Student: What surface does this minibinder cover on its target, the bacterial DNA-binding protein HU?

The target sequence is: MTKADIVNEITKKTGADKQAVLNTLEAFMDTVKESLSREENVYLRGFGSFIVKKRAQKTARNISKNTTIIIPEHNIPAFKPAKTFTLSVKK

The starting binder is: DSPEEREMIKDIREMLEFMELATDLIKRLKKKGDKKDALLIAILAAMIYLLAGIVEAHFNYLIGLDSKEVKRLKKRYKRAVKRFKRVMQ

Predicted starting complex, target first:
């Protein structure tokens, strides 16, 4: 299902304007991204949590090529699934 | 690998598991055809899109880590994304 397919299904079920549904879905994804960029966690009851983590600068070594790479300090979020979600899907 | 790298590998595994399970659920909901599930399908799809970007950020941080596990996770990730796209079509 593409974004367009999702919008069409919601529009059929709710009678909502197609463009308004598309804008809302895109705004949801953008809002999550913006919150994480501000180092703010996102909690979604029933699904899980996006947790912002600070990752230290590190050096990485490729043993086979004997090269060293420096990766600068930056924030990388992680997602922690809710146990209730995982259990409900696995059956 | 360092403790931080091991933590990131664990985080990747958990996110891939969620993406795979969410795709499984989308497939089952689409087969069932209940119109009430359209919003849930939309939310799950949006989350898979978000997680794909986050998993790629993890792989970028792990660049240069030449481990069998990271290579295995990259293959698993590519399969998960391909399957998700197929299920959404």
């Amino acid at each position: 299902m593409t974004k367009a397919d999702i919008v069409n299904e919601i529009t059929k079920k709710t009678g909502a304007d197609k463009q308004a549904v598309l804008n809302t879905l895109e705004a949801f994804m953008d809002t999550v991204k913006e919150s994480l960029s501000r180092e703010e966690n996102v909690y979604l009851r029933g699904f899980g949590s996006f947790i912002v983590k600070k990752r230290a600068q590190k050096t990485a070594r490729n043993i086979s090529k004997n090269t060293t790479i420096i990766i600068p300090e930056h924030n990388i979020p992680a997602f922690k699934p809710a146990k209730t979600f995982t259990l409900s899907v696995k059956k | 690998d360092s403790p931080e790298e091991r933590e990131m590998i664990k985080d990747i595994r958990e996110m891939l598991e969620f993406m795979e399970l969410a795709t499984d659920l989308i497939k089952r909901l689409k087969k069932k055809g209940d119109k009430k599930d359209a919003l849930l399908i939309a939310i799950l799809a949006a989350m898979i899109y978000l997680l794909a970007g986050i998993v790629e950020a993890h792989f970028n941080y792990l660049i240069g880590l030449d481990s069998k596990e990271v290579k295995r996770l990259k293959k698993r990730y590519k399969r998960a994304v391909k399957r998700f796209k197929r299920v959404m079509q």

Tutor: It covers a hydrophobic face formed by strands and helices, including target F28, F47, F50, F79 and F85. Along the rim lie the target's positively charged K53, R55, K58, K80 and K90. All structures and outcomes here are computed predictions, and none has been confirmed by experiment.

Student: With the starting binder as the baseline, what do the edits E4Q, K35E and K36E do? Binder E4 forms a salt bridge with target R55, while binder K35 grazes target K13 and binder K36 has no steady partner.

Tutor: Predicted affinity is about the same, so the baseline stays. Q4 loses the salt bridge but still rests against target R55 and hydrogen-bonds to the A56 backbone, suggesting that its charge is dispensable. Neither new glutamate makes steady contact.

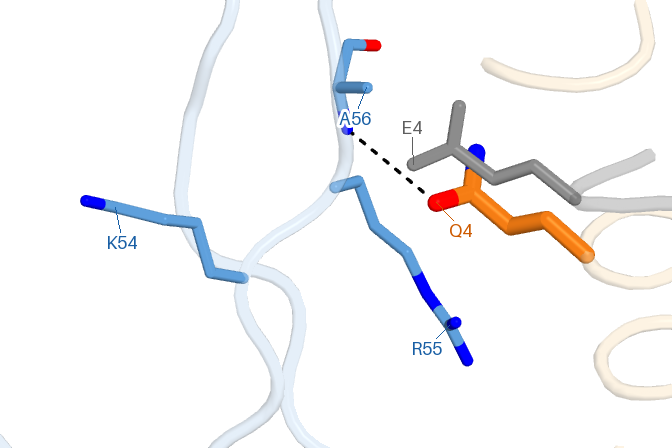
Binder E4Q beside target R55 and A56, with the old side chain gray, the new one orange and target residues blue. Throughout, dashed lines are the polar contacts of just the one model drawn; the description keeps to bonds found in a majority of the models.

Student: What about F18M, R28Y and D34E? Binder F18 sits against target F47, F79, P81 and F85, binder R28 hydrogen-bonds to the target V89 backbone, and binder D34 has no stable contact.

Tutor: This mutant is predicted to bind far more weakly, and it has no reliable placement on the target. Removing a ring from an aromatic cluster is a plausible cause, but the edits cannot be separated.

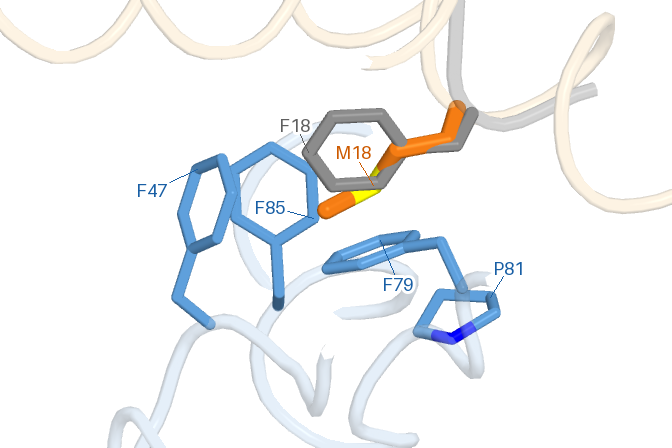
Binder F18M among target F47, F79, P81 and F85.

Student: Binder L21, in helix 1, lies against target T86, V89 and K90. How does L21N fare?

Tutor: It is expected to reduce affinity greatly. No dependable complex emerges, but polar asparagine is probably a poor replacement for leucine's nonpolar surface.

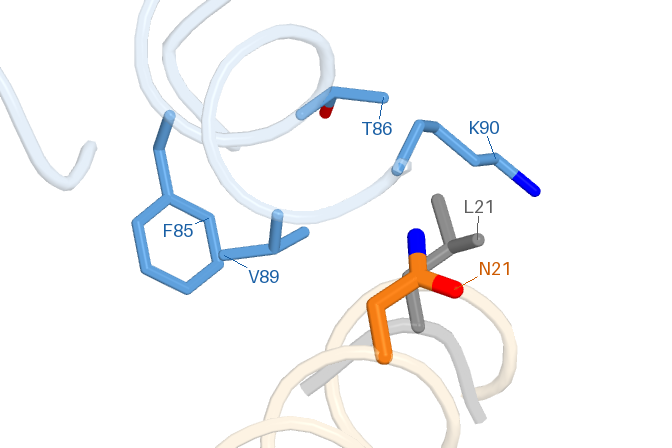
Binder L21N near target T86, V89 and K90.

Student: And E17H, A22G and Q89D? Binder E17 pairs with target K90, while the other two only brush target F85 and M1, respectively.

Tutor: Together they are predicted to bind much more weakly, leaving the bound arrangement uncertain. Losing a salt bridge could contribute, as could placing flexible glycine in helix 1.

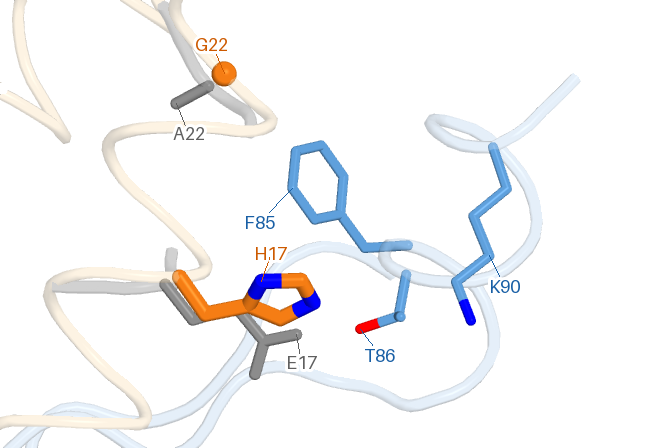
Binder E17H and A22G near target F85, T86 and K90.

Student: What if L21Y puts a ring where leucine meets target T86, V89 and K90?

Tutor: That is expected to reduce affinity sharply, with no trustworthy contacts to inspect. Since both asparagine and tyrosine fare badly, the site seems to need a nonpolar side chain of moderate size.

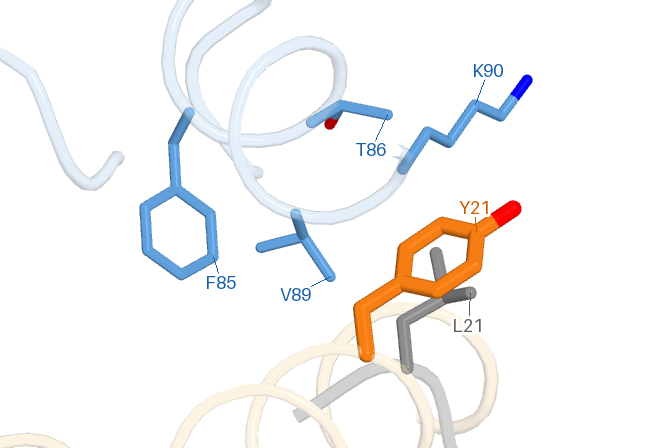
Binder L21Y beside target T86, V89 and K90.

Student: How about E7W, L25M and A38I? Binder E7 forms salt bridges with target K53 and R55, binder L25 touches target V89, and binder A38 skims target I10.

Tutor: The mutant is predicted to bind more weakly. M25 adds target F85, and I38 reaches target I10, T14 and A16, but W7 finds no steady partner. The lost salt bridges may outweigh the extra packing.

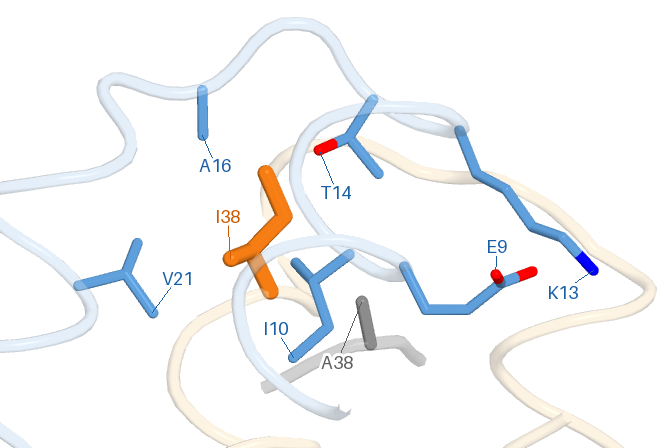
Binder A38I near target I10, T14 and A16.

Student: Binder E14 makes a salt bridge with target K80. What happens with E14A?

Tutor: Expected affinity is essentially unchanged. A14 rests against target P81 instead, so this charge pair appears optional, or the new packing offsets its loss.

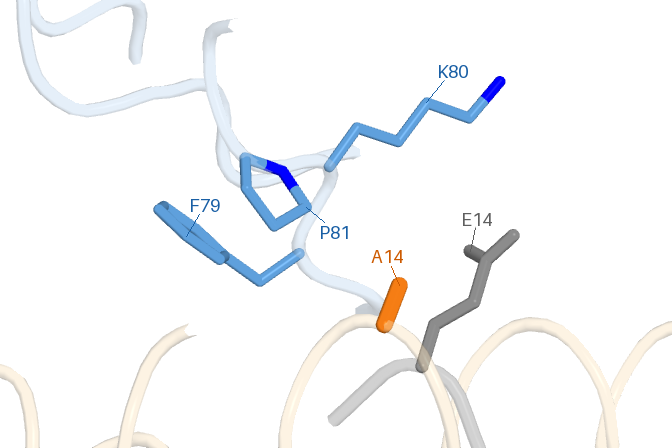
Binder E14A beside target K80 and P81.

Student: And R28K, where the arginine hydrogen-bonds to the backbone of target V89?

Tutor: It is predicted to bind about as tightly as the baseline. The lysine only grazes target V89, which suggests that the hydrogen bond adds little.

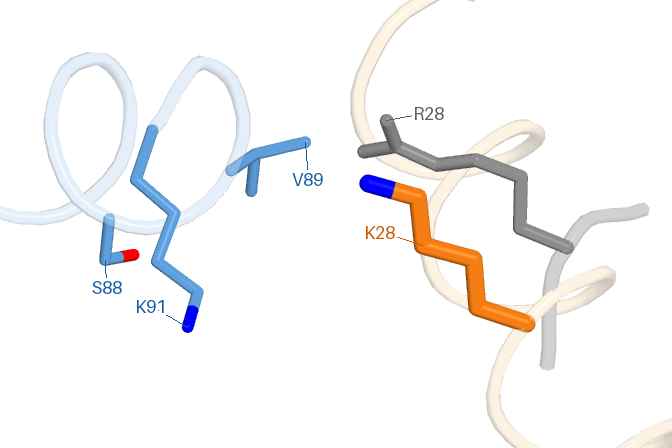
Binder R28K near target S88, V89 and K91.

Student: What do E14N, K35Y and L44Y do together? Binder E14 pairs with target K80, binder K35 brushes target K13, and binder L44, in helix 2, presses against target F47 and F85.

Tutor: They are expected to reduce affinity greatly, and the binder cannot be placed with confidence. Positions 14 and 35 tolerate other edits, so suspicion falls on tyrosine crowding the target's phenylalanines, though L44Y is not tested alone.

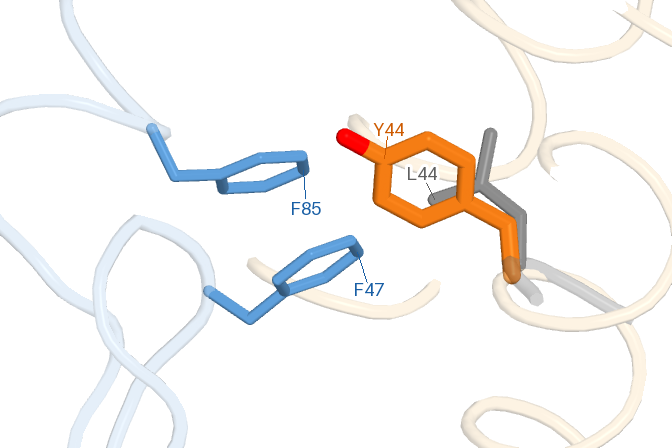
Binder L44Y beside target F47 and F85.

Student: Binder I54 nestles against target F50 and P77. What does I54R do?

Tutor: This mutant is predicted to bind far more weakly. There is no reliable bound structure, but burying a long, charged side chain in a nonpolar patch is likely to be costly.

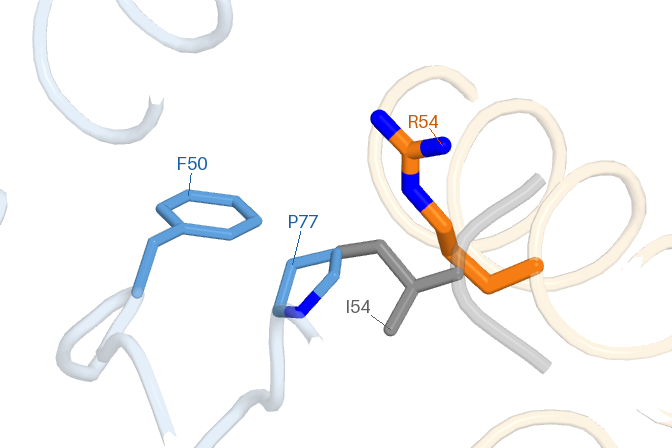
Binder I54R beside target F50 and P77.

Student: A turn further along, binder H58 leans on target I76. How does H58Q compare?

Tutor: It is expected to reduce affinity. Q58 keeps that contact and adds a hydrogen bond to the target P77 backbone, but binder D11 and M15 lose touch with target A78. The new bond may not repay the lost packing.

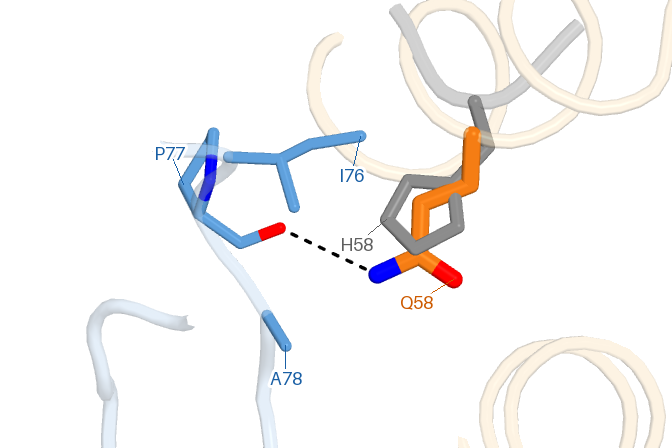
Binder H58Q near target I76, P77 and A78.

Student: What about L25G, at the binder leucine that touches target V89?

Tutor: The mutant is predicted to bind much more weakly, with its position on the target unresolved. Glycine removes the hydrophobic side chain and may also loosen helix 1.

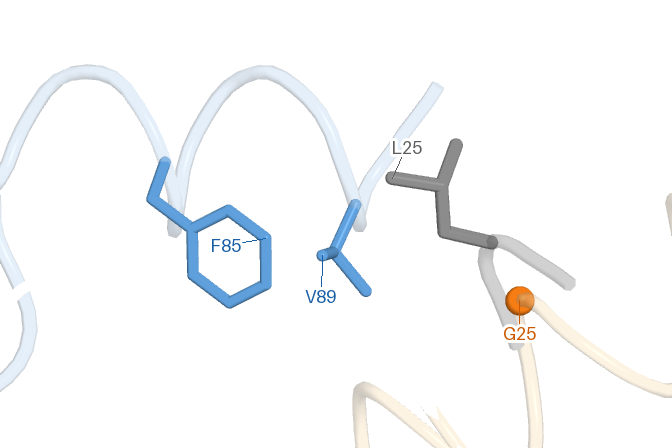
Binder L25G near target F85 and V89.

Student: And E4Q, F18V and L51I? Binder E4 engages target R55 and A56, binder F18 meets target F47, F79, P81 and F85, and binder L51 touches target F50 and F79.

Tutor: These edits are expected to reduce affinity. V18 no longer reaches target F47 or F85, Q4 keeps only its packing against target R55, and I51 retains both partners. The smaller side chain at 18 is the likeliest cause, although it is not isolated.

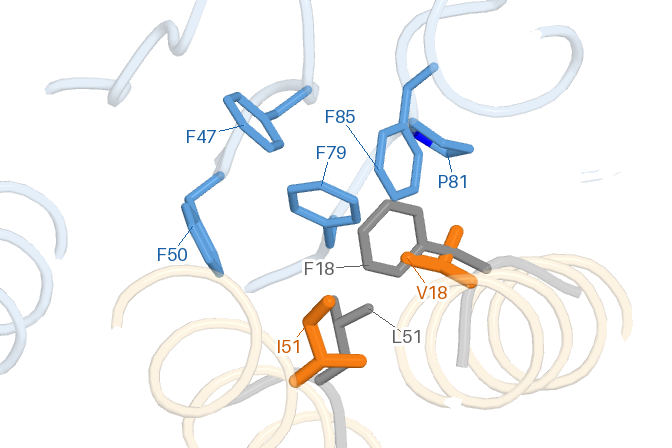
Binder F18V and L51I among target F47, F50, F79, P81 and F85.

Student: Suppose E4Y and I43F accompany L21N. Binder E4 contacts target R55 and A56, binder I43 skims target F47, and binder L21 meets target T86, V89 and K90.

Tutor: The combination is predicted to bind far more weakly and gives no credible complex. L21N does that alone, so we learn little about its companions.

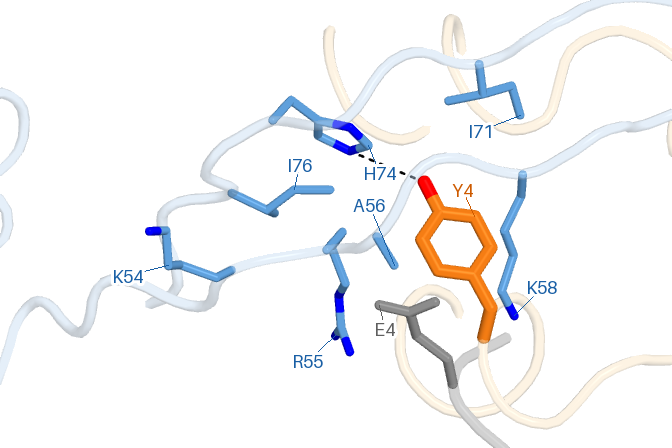
Binder E4Y near target R55, A56 and K58.

Student: Binder M8, in helix 1, lies against target R55 and I76. What does M8S do?

Tutor: It is expected to enhance affinity, and this mutant becomes the baseline. S8 hydrogen-bonds to target R55, although binder E4 and D11 lose their salt bridges to that arginine. Binder A57 now touches target I76, and binder H58 hydrogen-bonds to the target P77 backbone. The smaller side chain may let helix 2 settle closer.

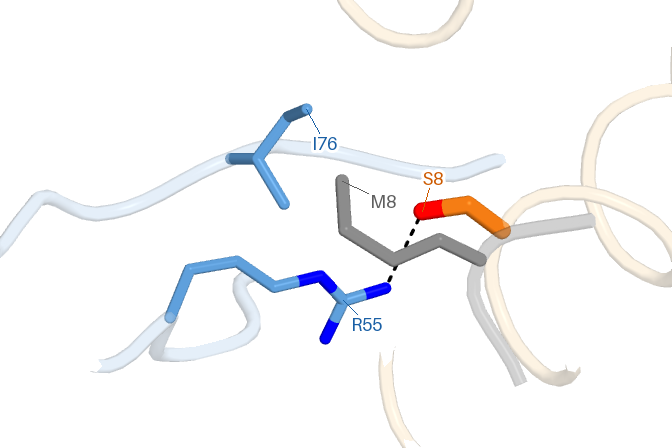
Binder M8S beside target R55 and I76.

Student: With S8 in place, what about L62Y? The leucine hardly reaches target K58.

Tutor: This mutant is predicted to bind more weakly. Y62 contacts target R55, H74 and I76 and hydrogen-bonds to H74, but binder A57 loses target I76, and binder R28 loses contacts with target V89 and K91. Accommodating the ring may shift the whole binder.

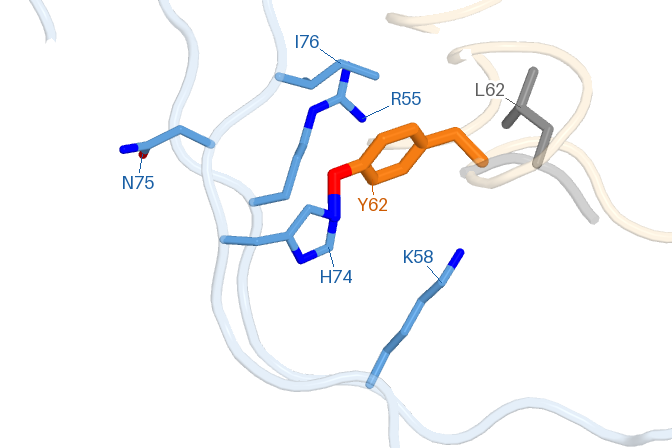
Binder L62Y near target R55, H74 and I76.

Student: Binder A45 sits against target I6. How does A45S fare?

Tutor: Predicted affinity stays about level, so the baseline keeps alanine. Serine preserves the contact, probably because it is nearly as small.

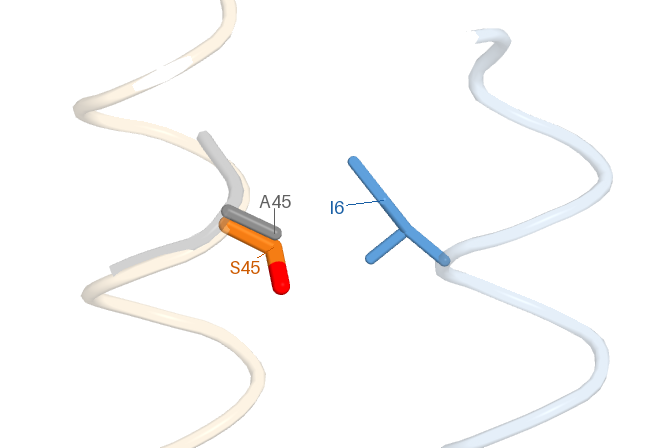
Binder A45S beside target I6.

Student: And A42L, where the alanine touches target I10?

Tutor: It is predicted to bind more tightly and becomes the baseline. L42 spans target I10 and L25, while binder K30 and M88 gain packing against target E9. Leucine plausibly fills spare hydrophobic space between the target's helices.

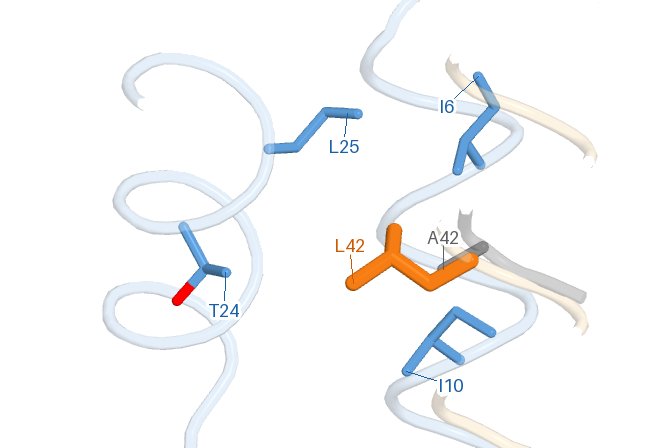
Binder A42L among target I6, I10, T24 and L25.

Student: What happens with K30L, Y49M and the reversal L42A? Binder K30 forms a salt bridge with target E9, binder Y49 touches target T2, K3 and M29, and binder L42 spans target I10 and L25.

Tutor: Together they are expected to enhance affinity greatly, giving a new baseline. L30 rests against target K13, M49 meets target I6 and M29, and A42 makes only glancing contacts. Binder K35 and A38 also gain packing around target T14, G15 and A16. Flexible methionine may fit this nonpolar surface better than tyrosine, but no single edit can take the credit.

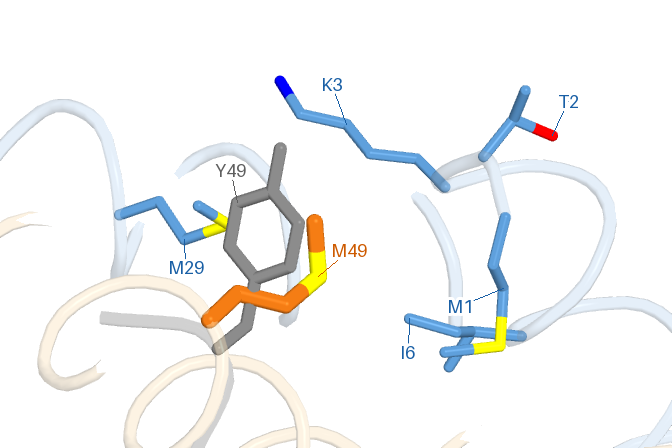
Binder Y49M near target T2, K3, I6 and M29.

Student: Which design is best overall?

Tutor: That last mutant, which is predicted to bind far more tightly than the start, with a confidently modelled interface. It carries M8S, K30L and Y49M, and position 42 is back to alanine.

Its sequence is: DSPEERESIKDIREMLEFMELATDLIKRLLKKGDKKDALLIAILAAMIMLLAGIVEAHFNYLIGLDSKEVKRLKKRYKRAVKRFKRVMQ

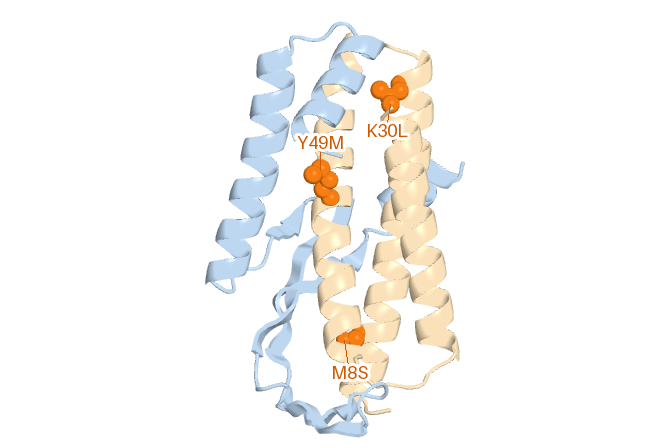
The final complex, with the target pale blue, the binder pale orange and the side chains changed by M8S, K30L and Y49M as orange spheres.

Student: So what does this target want from a binder?

Tutor: The predictions favor a closely fitted hydrophobic core. Single edits make the clearest case for binder L21 and L25 against target V89, and binder I54 against target F50 and P77. Combined edits suggest keeping aromatic F18 and aliphatic L44 against the target's phenylalanines.

At the positive rim, they favor small, polar serine at binder position 8, histidine over glutamine at 58, and probably glutamates at 7 and 17, whereas the charges at 4 and 14 seem optional. Against the target's N-terminal helices, they favor binder L30 and M49 together with A42, although leucine at 42 helps when K30 and Y49 are present.

They disfavor polar or charged replacements for the large core side chains, glycine in helix 1, and tyrosine at binder positions 21 or 62. Extra contacts at one position can come at the expense of the fit elsewhere.